The starting design was a minibinder of 77 residues, modelled with its second helix, the loop before it and its first strand lying against the target, an HTH merR-type domain-containing protein. All the structures and binding effects described here were computed, and none was measured.

Target: MTVLETTEPLTDTTTDPATADGCAGPRRPDRRPDGQDHYTISEVVVFTGLTAHTLRWYERIGLMPHIDRSHTGQRRYRNRDLDWLDLVGKLRLTGMPVADMVRYAELVREGDHTYGERFELLESTRRAVLDRIGELQDTLAVLDRKISFYAEADQDAGLVRDVRQMERVR

Starting design: MPEIKLKDLLKGSITLEQFEEYARLVAEALGYDEVSLPVGKEDGKPYVIVEAVKNGVTTEMKLTPEEFKKWIKENLQ

The predicted pose of the binder on its target:
């Protein structure tokens, strides 16, 4: 997991726990402690914002490594599954092809001997993300030049209007 | 369009959101409650697994791309 997903995101939040909104003020529901973490699919809907239909669908297409079942066959999600779903949400934002996401889940199911392949897959995704960031930064530079041009043109037009207004008053 | 999404579905080059939308559209067009459509390859040949649910009954089939297209056409509502 990246350090950026820890308890202190890089967002510039100056609000501290002293202004708490409820029990320690979490922006999302508190997780149960490891070892006591059993969630129903309905609880996972609350944690993730995904529908129960979508969660079942993710499992059917092979996007989930493994979901425990109770003695009665009910899905029993764990903190690791919530972590996995959070990762899926972030990978979705990267535009990672679904084939790569499913392959990644497959590698996780196969066990620890696949760590090298997981590394290579995520490193490839990282490079693609960096390339897109570079493209967006290039586009932002274009926007900045346009914004500056229009800001200067508007100031110049305003100055011309002010001079004309003074001439009409004379 | 389903035509464009099928070749991209088989490659797995689409996003998860596009895959979800494709599966939803197939389910709607054929009158199923849910359709999942996992894809894979065996010996370099692509396949689609149809997992379709209607009224709590699950149908599961492993289809070639040609069989999948035929299945879609034959079951349009």
């Amino acid at each position: 997991m990246t350090v950026l997903e820890t308890t202190e995101p890089l967002t510039d939040t100056t609000t501290d726990p002293a202004t708490a909104d409820g029990c320690a003020g979490p922006r999302r529901p508190d997780r149960r402690p490891d070892g006591q973490d059993h969630y129903t699919i309905s609880e996972v809907v609350v944690f993730t914002g995904l529908t129960a239909h979508t969660l079942r669908w993710y499992e059917r297409i092979g996007l989930m490594p493994h979901i425990d079942r109770s003695h009665t066959g009910q899905r029993r999600y764990r903190n690791r599954d919530l972590d996995w779903l959070d990762l899926v949400g972030k990978l979705r934002l990267t535009g990672m092809p679904v084939a790569d996401m499913v392959r990644y889940a497959e590698l996780v199911r196969e066990g620890d001997h696949t760590y090298g392949e997981r590394f290579e897959l995520l490193e490839s995704t990282r490079r693609a993300v960096l390339d897109r960031i570079g493209e967006l930064q290039d586009t932002l530079a274009v926007l900045d030049r346009k914004i500056s041009f229009y800001a200067e043109a508007d100031q110049d037009a305003g100055l011309v209007r002010d001079v004309r207004q003074m001439e009409r008053v004379r | 369009m389903p035509e464009i999404k099928l070749k991209d579905l088989l490659k797995g080059s689409i996003t998860l959101e596009q895959f979800e939308e494709y599966a939803r559209l197939v389910a709607e067009a054929l009158g199923y409650d849910e359709v999942s459509l996992p894809v894979g390859k065996e010996d370099g040949k692509p396949y689609v697994i149809v997992e379709a649910v209607k009224n709590g009954v699950t149908t599961e089939m492993k289809l070639t791309p040609e069989e999948f297209k035929k299945w879609i056409k034959e079951n349009l509502q």

The binder's loop made backbone hydrogen bonds to the target's V98 and A99. From the helix, L16 and F19 reached into a largely hydrophobic patch around the target's W57, with E17 and E20 making polar contacts beside it, while the strand ran past the target's H53, R60 and I61. Each variant was made from the best design so far, the reference, and compared with it. Changes always name binder residues.

We began with E20→R, at a helix glutamate that rested on the target's W57 and hydrogen-bonded to its Y58. The variant showed poorer predicted binding. It could not be placed reliably on the target, but reversing the charge near the target's R92 may have caused repulsion.

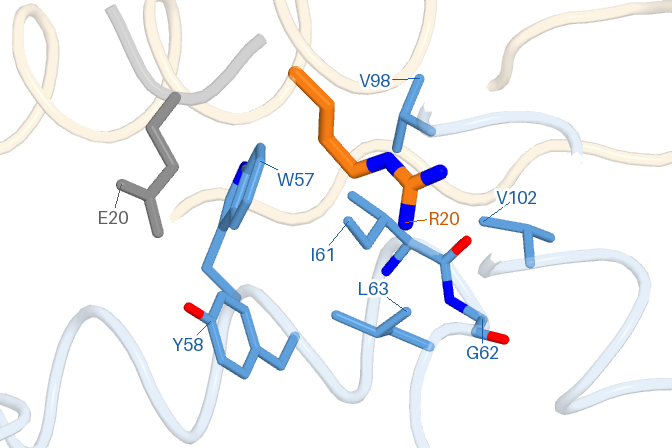
E20→R overlaid on the earlier pose near the target's W57 and Y58, with the old side chain gray, the new one orange and target residues blue. Only one of the repeated predictions is pictured each time, with dashes for its possible hydrogen bonds; a bond that most other predictions lack is treated as absent in the text.

In L16→M/P38→K, the leucine had been nestled among the target's W57, Y58, L63, R92 and M101, and the strand proline had leaned on its I61. After these changes, the binder was predicted to hold on more loosely than the reference. No dependable pose emerged. A more flexible side chain in the pocket or a positive charge near the target's R60 could each be responsible.

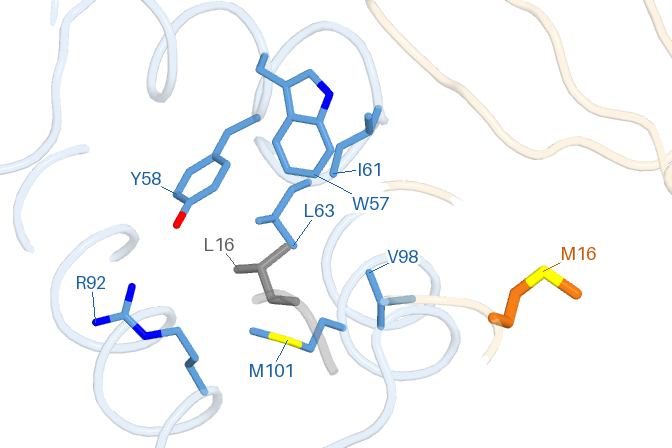
L16→M overlaid on the earlier pose, among the target's W57, Y58, L63, R92 and M101.

Next came P38→A alone, replacing that proline beside the target's I61. Predicted affinity improved, and this became the reference. The alanine lay against the target's R60, and the neighbouring binder residue L37 gained a backbone hydrogen bond to W57. Removing proline's ring probably let the strand settle differently. In the helix, F19 lost touch with I61, A23 with W57, and E20 with Y58.

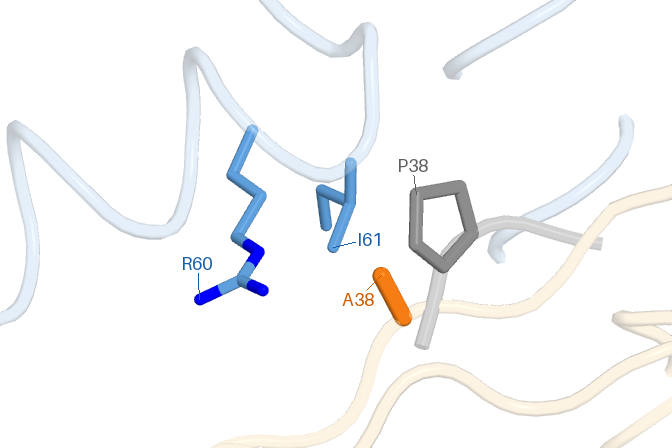
P38→A beside the target's R60 and I61.

E20→N changed a glutamate that now lay on the target's W57 and formed a salt bridge with its R92. Against the reference, the computed outcome was strongly negative for binding. The pose was uncertain, but asparagine is shorter and neutral, so it could not keep that salt bridge. As with arginine, losing the acid seemed costly.

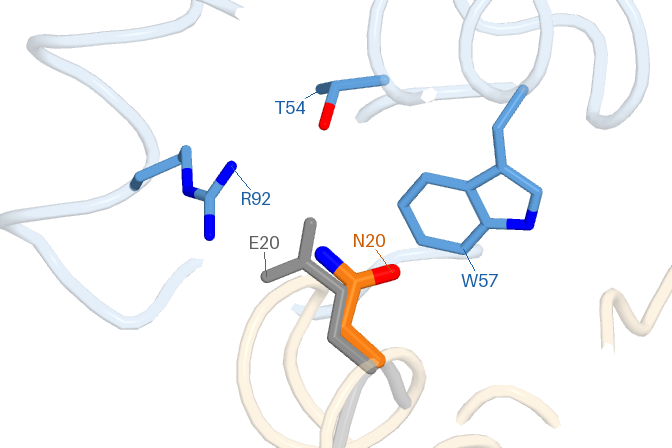
E20→N overlaid on the earlier pose, near the target's T54, W57 and R92.

G12→A added a methyl group to the loop glycine whose backbone bonded to that of the target's V98 and A99. The change was expected to weaken binding. No trustworthy placement was found. Glycine allows close approaches and backbone angles that other residues resist, and this loop may have depended on either.

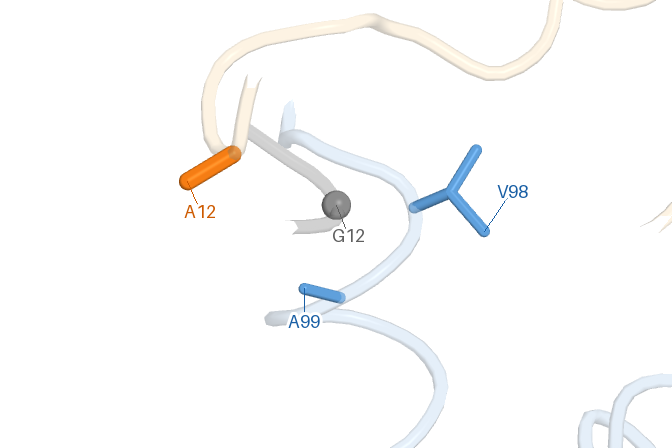
G12→A near the target's V98 and A99.

A23→N/I49→Y altered a helix alanine with no persistent target contact and a second-strand isoleucine that only grazed the target's R60. For this variant, predicted affinity rose sharply, and both changes were carried forward. The asparagine just brushed the target's W57, the tyrosine made no lasting contact, and the binder's F19 regained the target's I61. These contacts hardly explain so large a gain, and neither change can be credited alone.

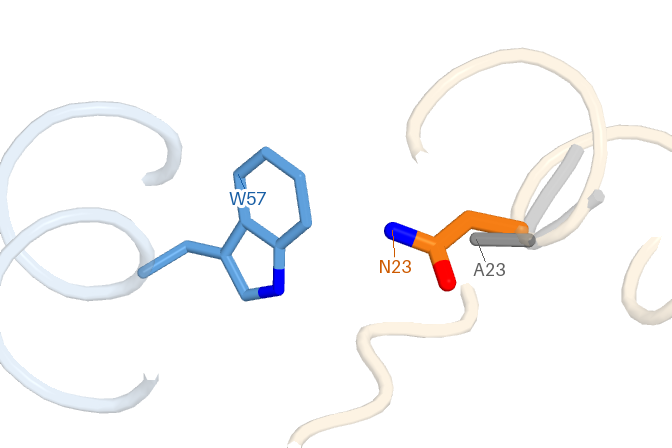
A23→N near the target's W57, with the old binder overlaid on the new pose.

P2→A replaced a proline near the binder's N-terminus that had no regular contact with the target. The variant showed essentially unchanged predicted binding and was not kept. The alanine also stayed clear of the target, presumably leaving the interface undisturbed.

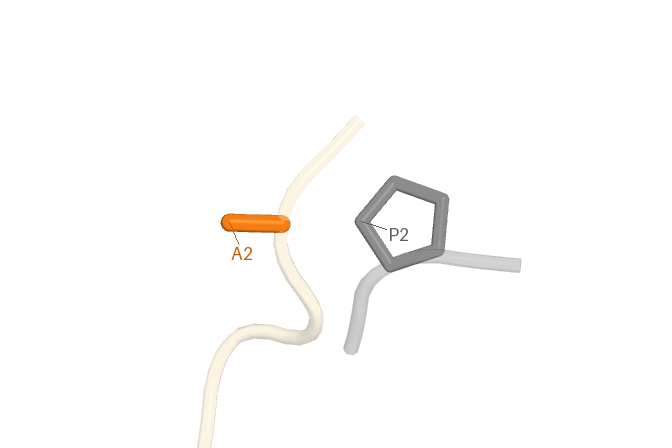
P2→A, with no target residue near enough to be drawn.

T58→A trimmed a third-strand threonine, likewise without a stable target contact. The binder was then predicted to hold on about as tightly as the reference, which stayed in place. Alanine made no lasting contact either, so there was apparently little to lose or gain.

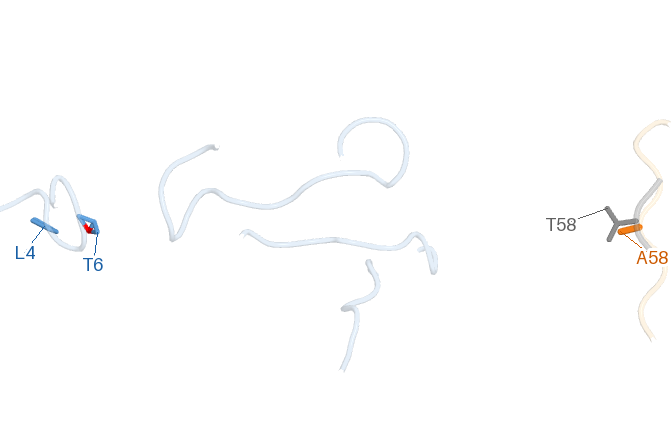
T58→A, with the target's L4 and T6.

E20→W/A38→D replaced the glutamate that touched the target's W57 and paired with its R92, along with the alanine against its R60. Predicted affinity worsened greatly. The tryptophan still lay on W57 but offered R92 no salt bridge. The aspartate touched R60 and I61 without forming one, and the binder's Y49 came against R60. Losing the acid at position 20 would fit the earlier results, although the aspartate may have shared the blame.

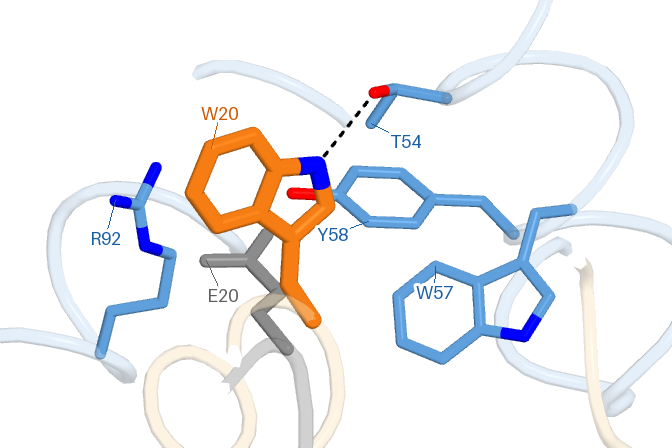
E20→W among the target's T54, W57, Y58 and R92.

G12→V put a branched side chain on the glycine that was hydrogen-bonded to the target's V98 and A99. The computed outcome was negative for binding. Those backbone bonds disappeared, and valine only skimmed the target's P97 and A99. Together with the alanine result, this suggested that the loop had no room for a side chain here.

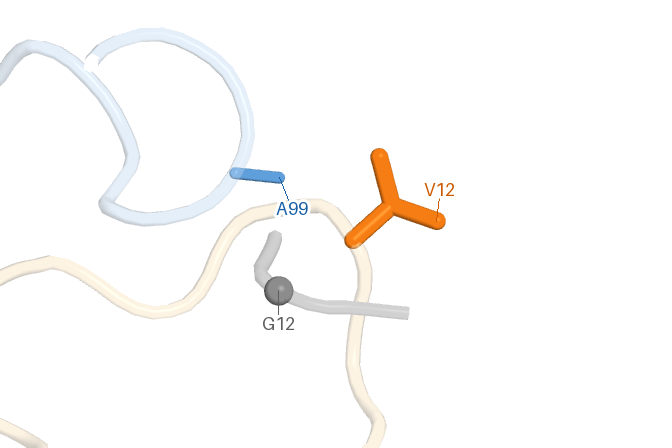
G12→V beside the target's A99.

E17→N shortened and neutralized a helix glutamate lying against the target's R92. It was expected to leave binding much as it was, and was not adopted. The asparagine hydrogen-bonded to R92, so a neutral polar partner apparently sufficed here, with E20 still available to supply the charge.

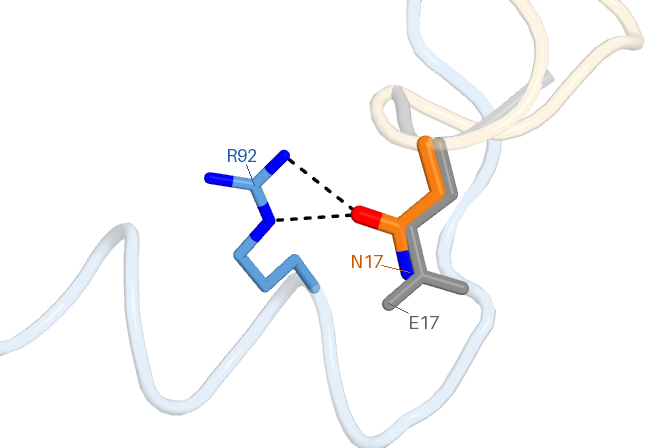
E17→N next to the target's R92.

M61→P replaced a third-strand methionine that had no sustained contact with the target. Predicted affinity stayed level, and the reference stood. The proline made no such contact either. Proline often disrupts strands, but any disturbance here did not seem to reach the interface.

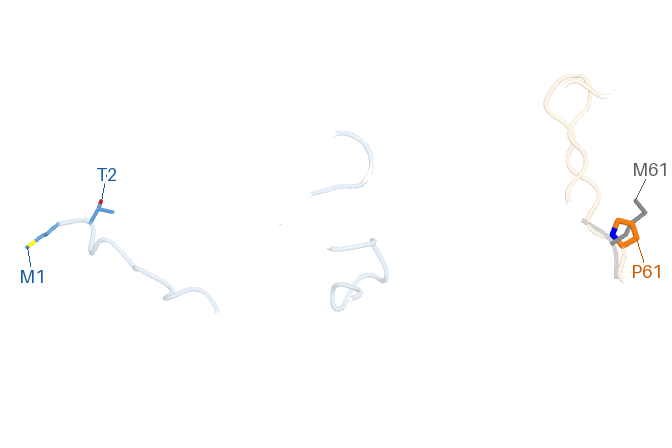
M61→P, with the target's M1 and T2.

S36→W enlarged a first-strand serine that, in the current reference, hydrogen-bonded to the target's H53 and touched its W57. The variant showed better predicted binding and became the reference. Tryptophan kept a hydrogen bond to H53 and spread across H53, T54 and W57, probably covering surface that serine was too small to reach. Elsewhere on the binder, Y49 met the target's R60 and E51 gained a hydrogen bond to H53, while E34 lost contact with that histidine.

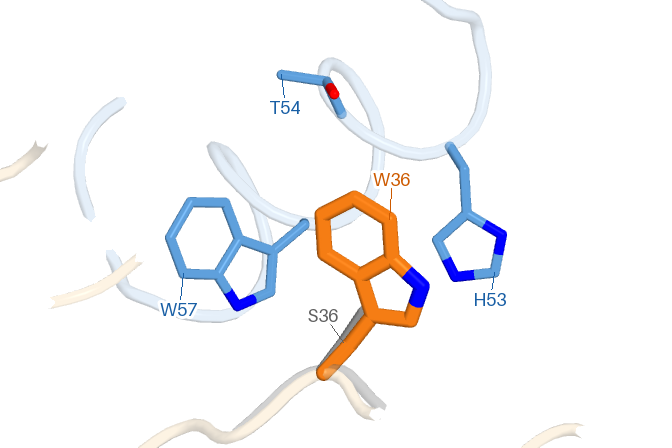
S36→W against the target's H53, T54 and W57.

E51→Q removed the charge from the second-strand glutamate now bonded to the target's H53. After this change, the modelled binder held on more loosely than the reference. Glutamine lost the bond and merely grazed the target's R60, while the binder's E17 and A38 lost their packing against R92 and I61, respectively. Since the two side chains are similar in size, the carboxylate itself probably mattered.

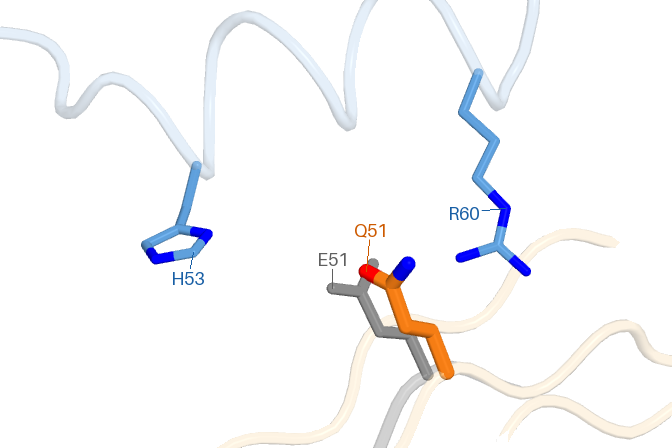
E51→Q near the target's H53 and R60.

T15→F/N23→F replaced a loop threonine resting on the target's G95 and the asparagine that lightly touched its W57. Predicted affinity worsened markedly. The variant had no reliable pose, so crowding by either ring remained only a possible explanation, and their effects could not be separated.

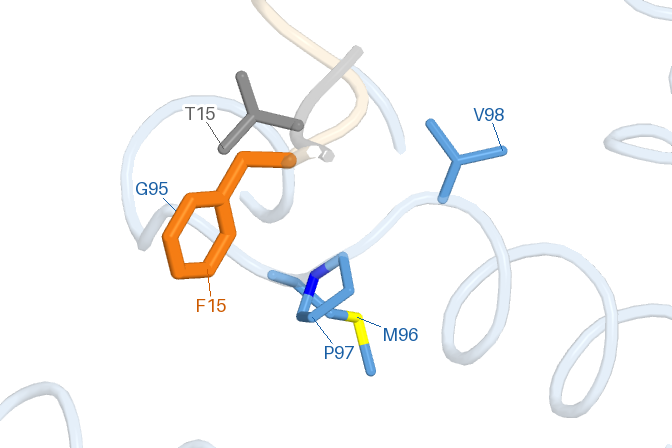
T15→F overlaid on the earlier pose, beside the target's G95, M96, P97 and V98.

L16→F enlarged the leucine seated among the target's W57, Y58, L63, R92 and V98. The computed outcome was strongly negative for binding. Phenylalanine kept those neighbours and also reached I61 and M101, but the binder's E17 lost its packing on R92 and W36 lost T54. The ring may have nudged the binder out of position in a pocket better shaped for leucine. Touching more of the target did not mean a better fit.

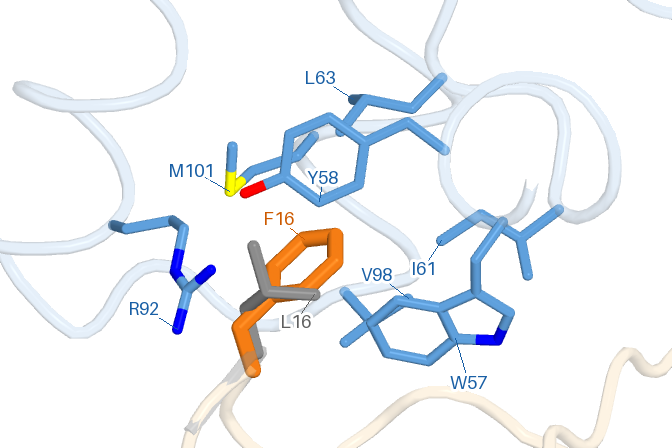
L16→F among the target's W57, Y58, I61, L63, R92, V98 and M101.

The best design overall therefore carried A23→N/S36→W/P38→A/I49→Y. It was predicted to bind far better than the starting design, with a confidently modelled interface.

Final design: MPEIKLKDLLKGSITLEQFEEYNRLVAEALGYDEVWLAVGKEDGKPYVYVEAVKNGVTTEMKLTPEEFKKWIKENLQ

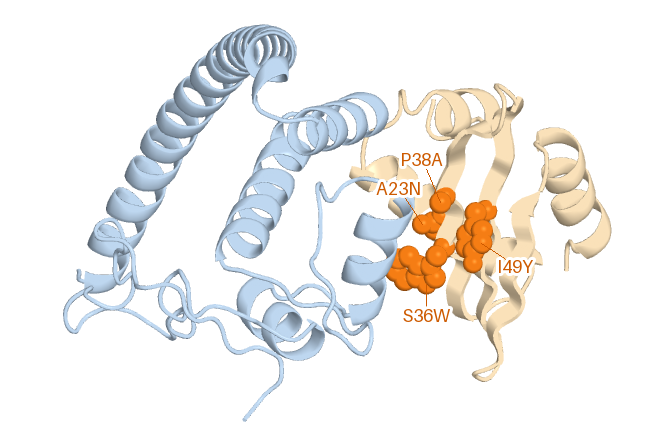
The whole final complex, with the target pale blue, the binder pale orange and the side chains that differ from the start as orange spheres.

For this target, the predictions favored a hydrophobic centre around its W57, held between backbone hydrogen bonds and polar contacts. On the binder, that meant leucine at 16 and phenylalanine at 19, with G12 and I14 pairing with the target's backbone around V98. They favored glutamate at 20 for the target's R92 and at 51 for its H53, whereas position 17 tolerated a neutral hydrogen-bonding residue. Along the first strand, they preferred tryptophan at 36 and alanine over proline at 38, with L37's backbone bonded to the target's W57. N23 and Y49 were supported only as a pair, and the changes at 2, 58 and 61 made little difference.

The predictions argued against a side chain at 12, an aromatic ring at 16, and giving up the acid at 20 or 51. Methionine at 16, charged residues at 38 and phenylalanine at 15 or 23 also deserve caution, although each was tried only alongside another change.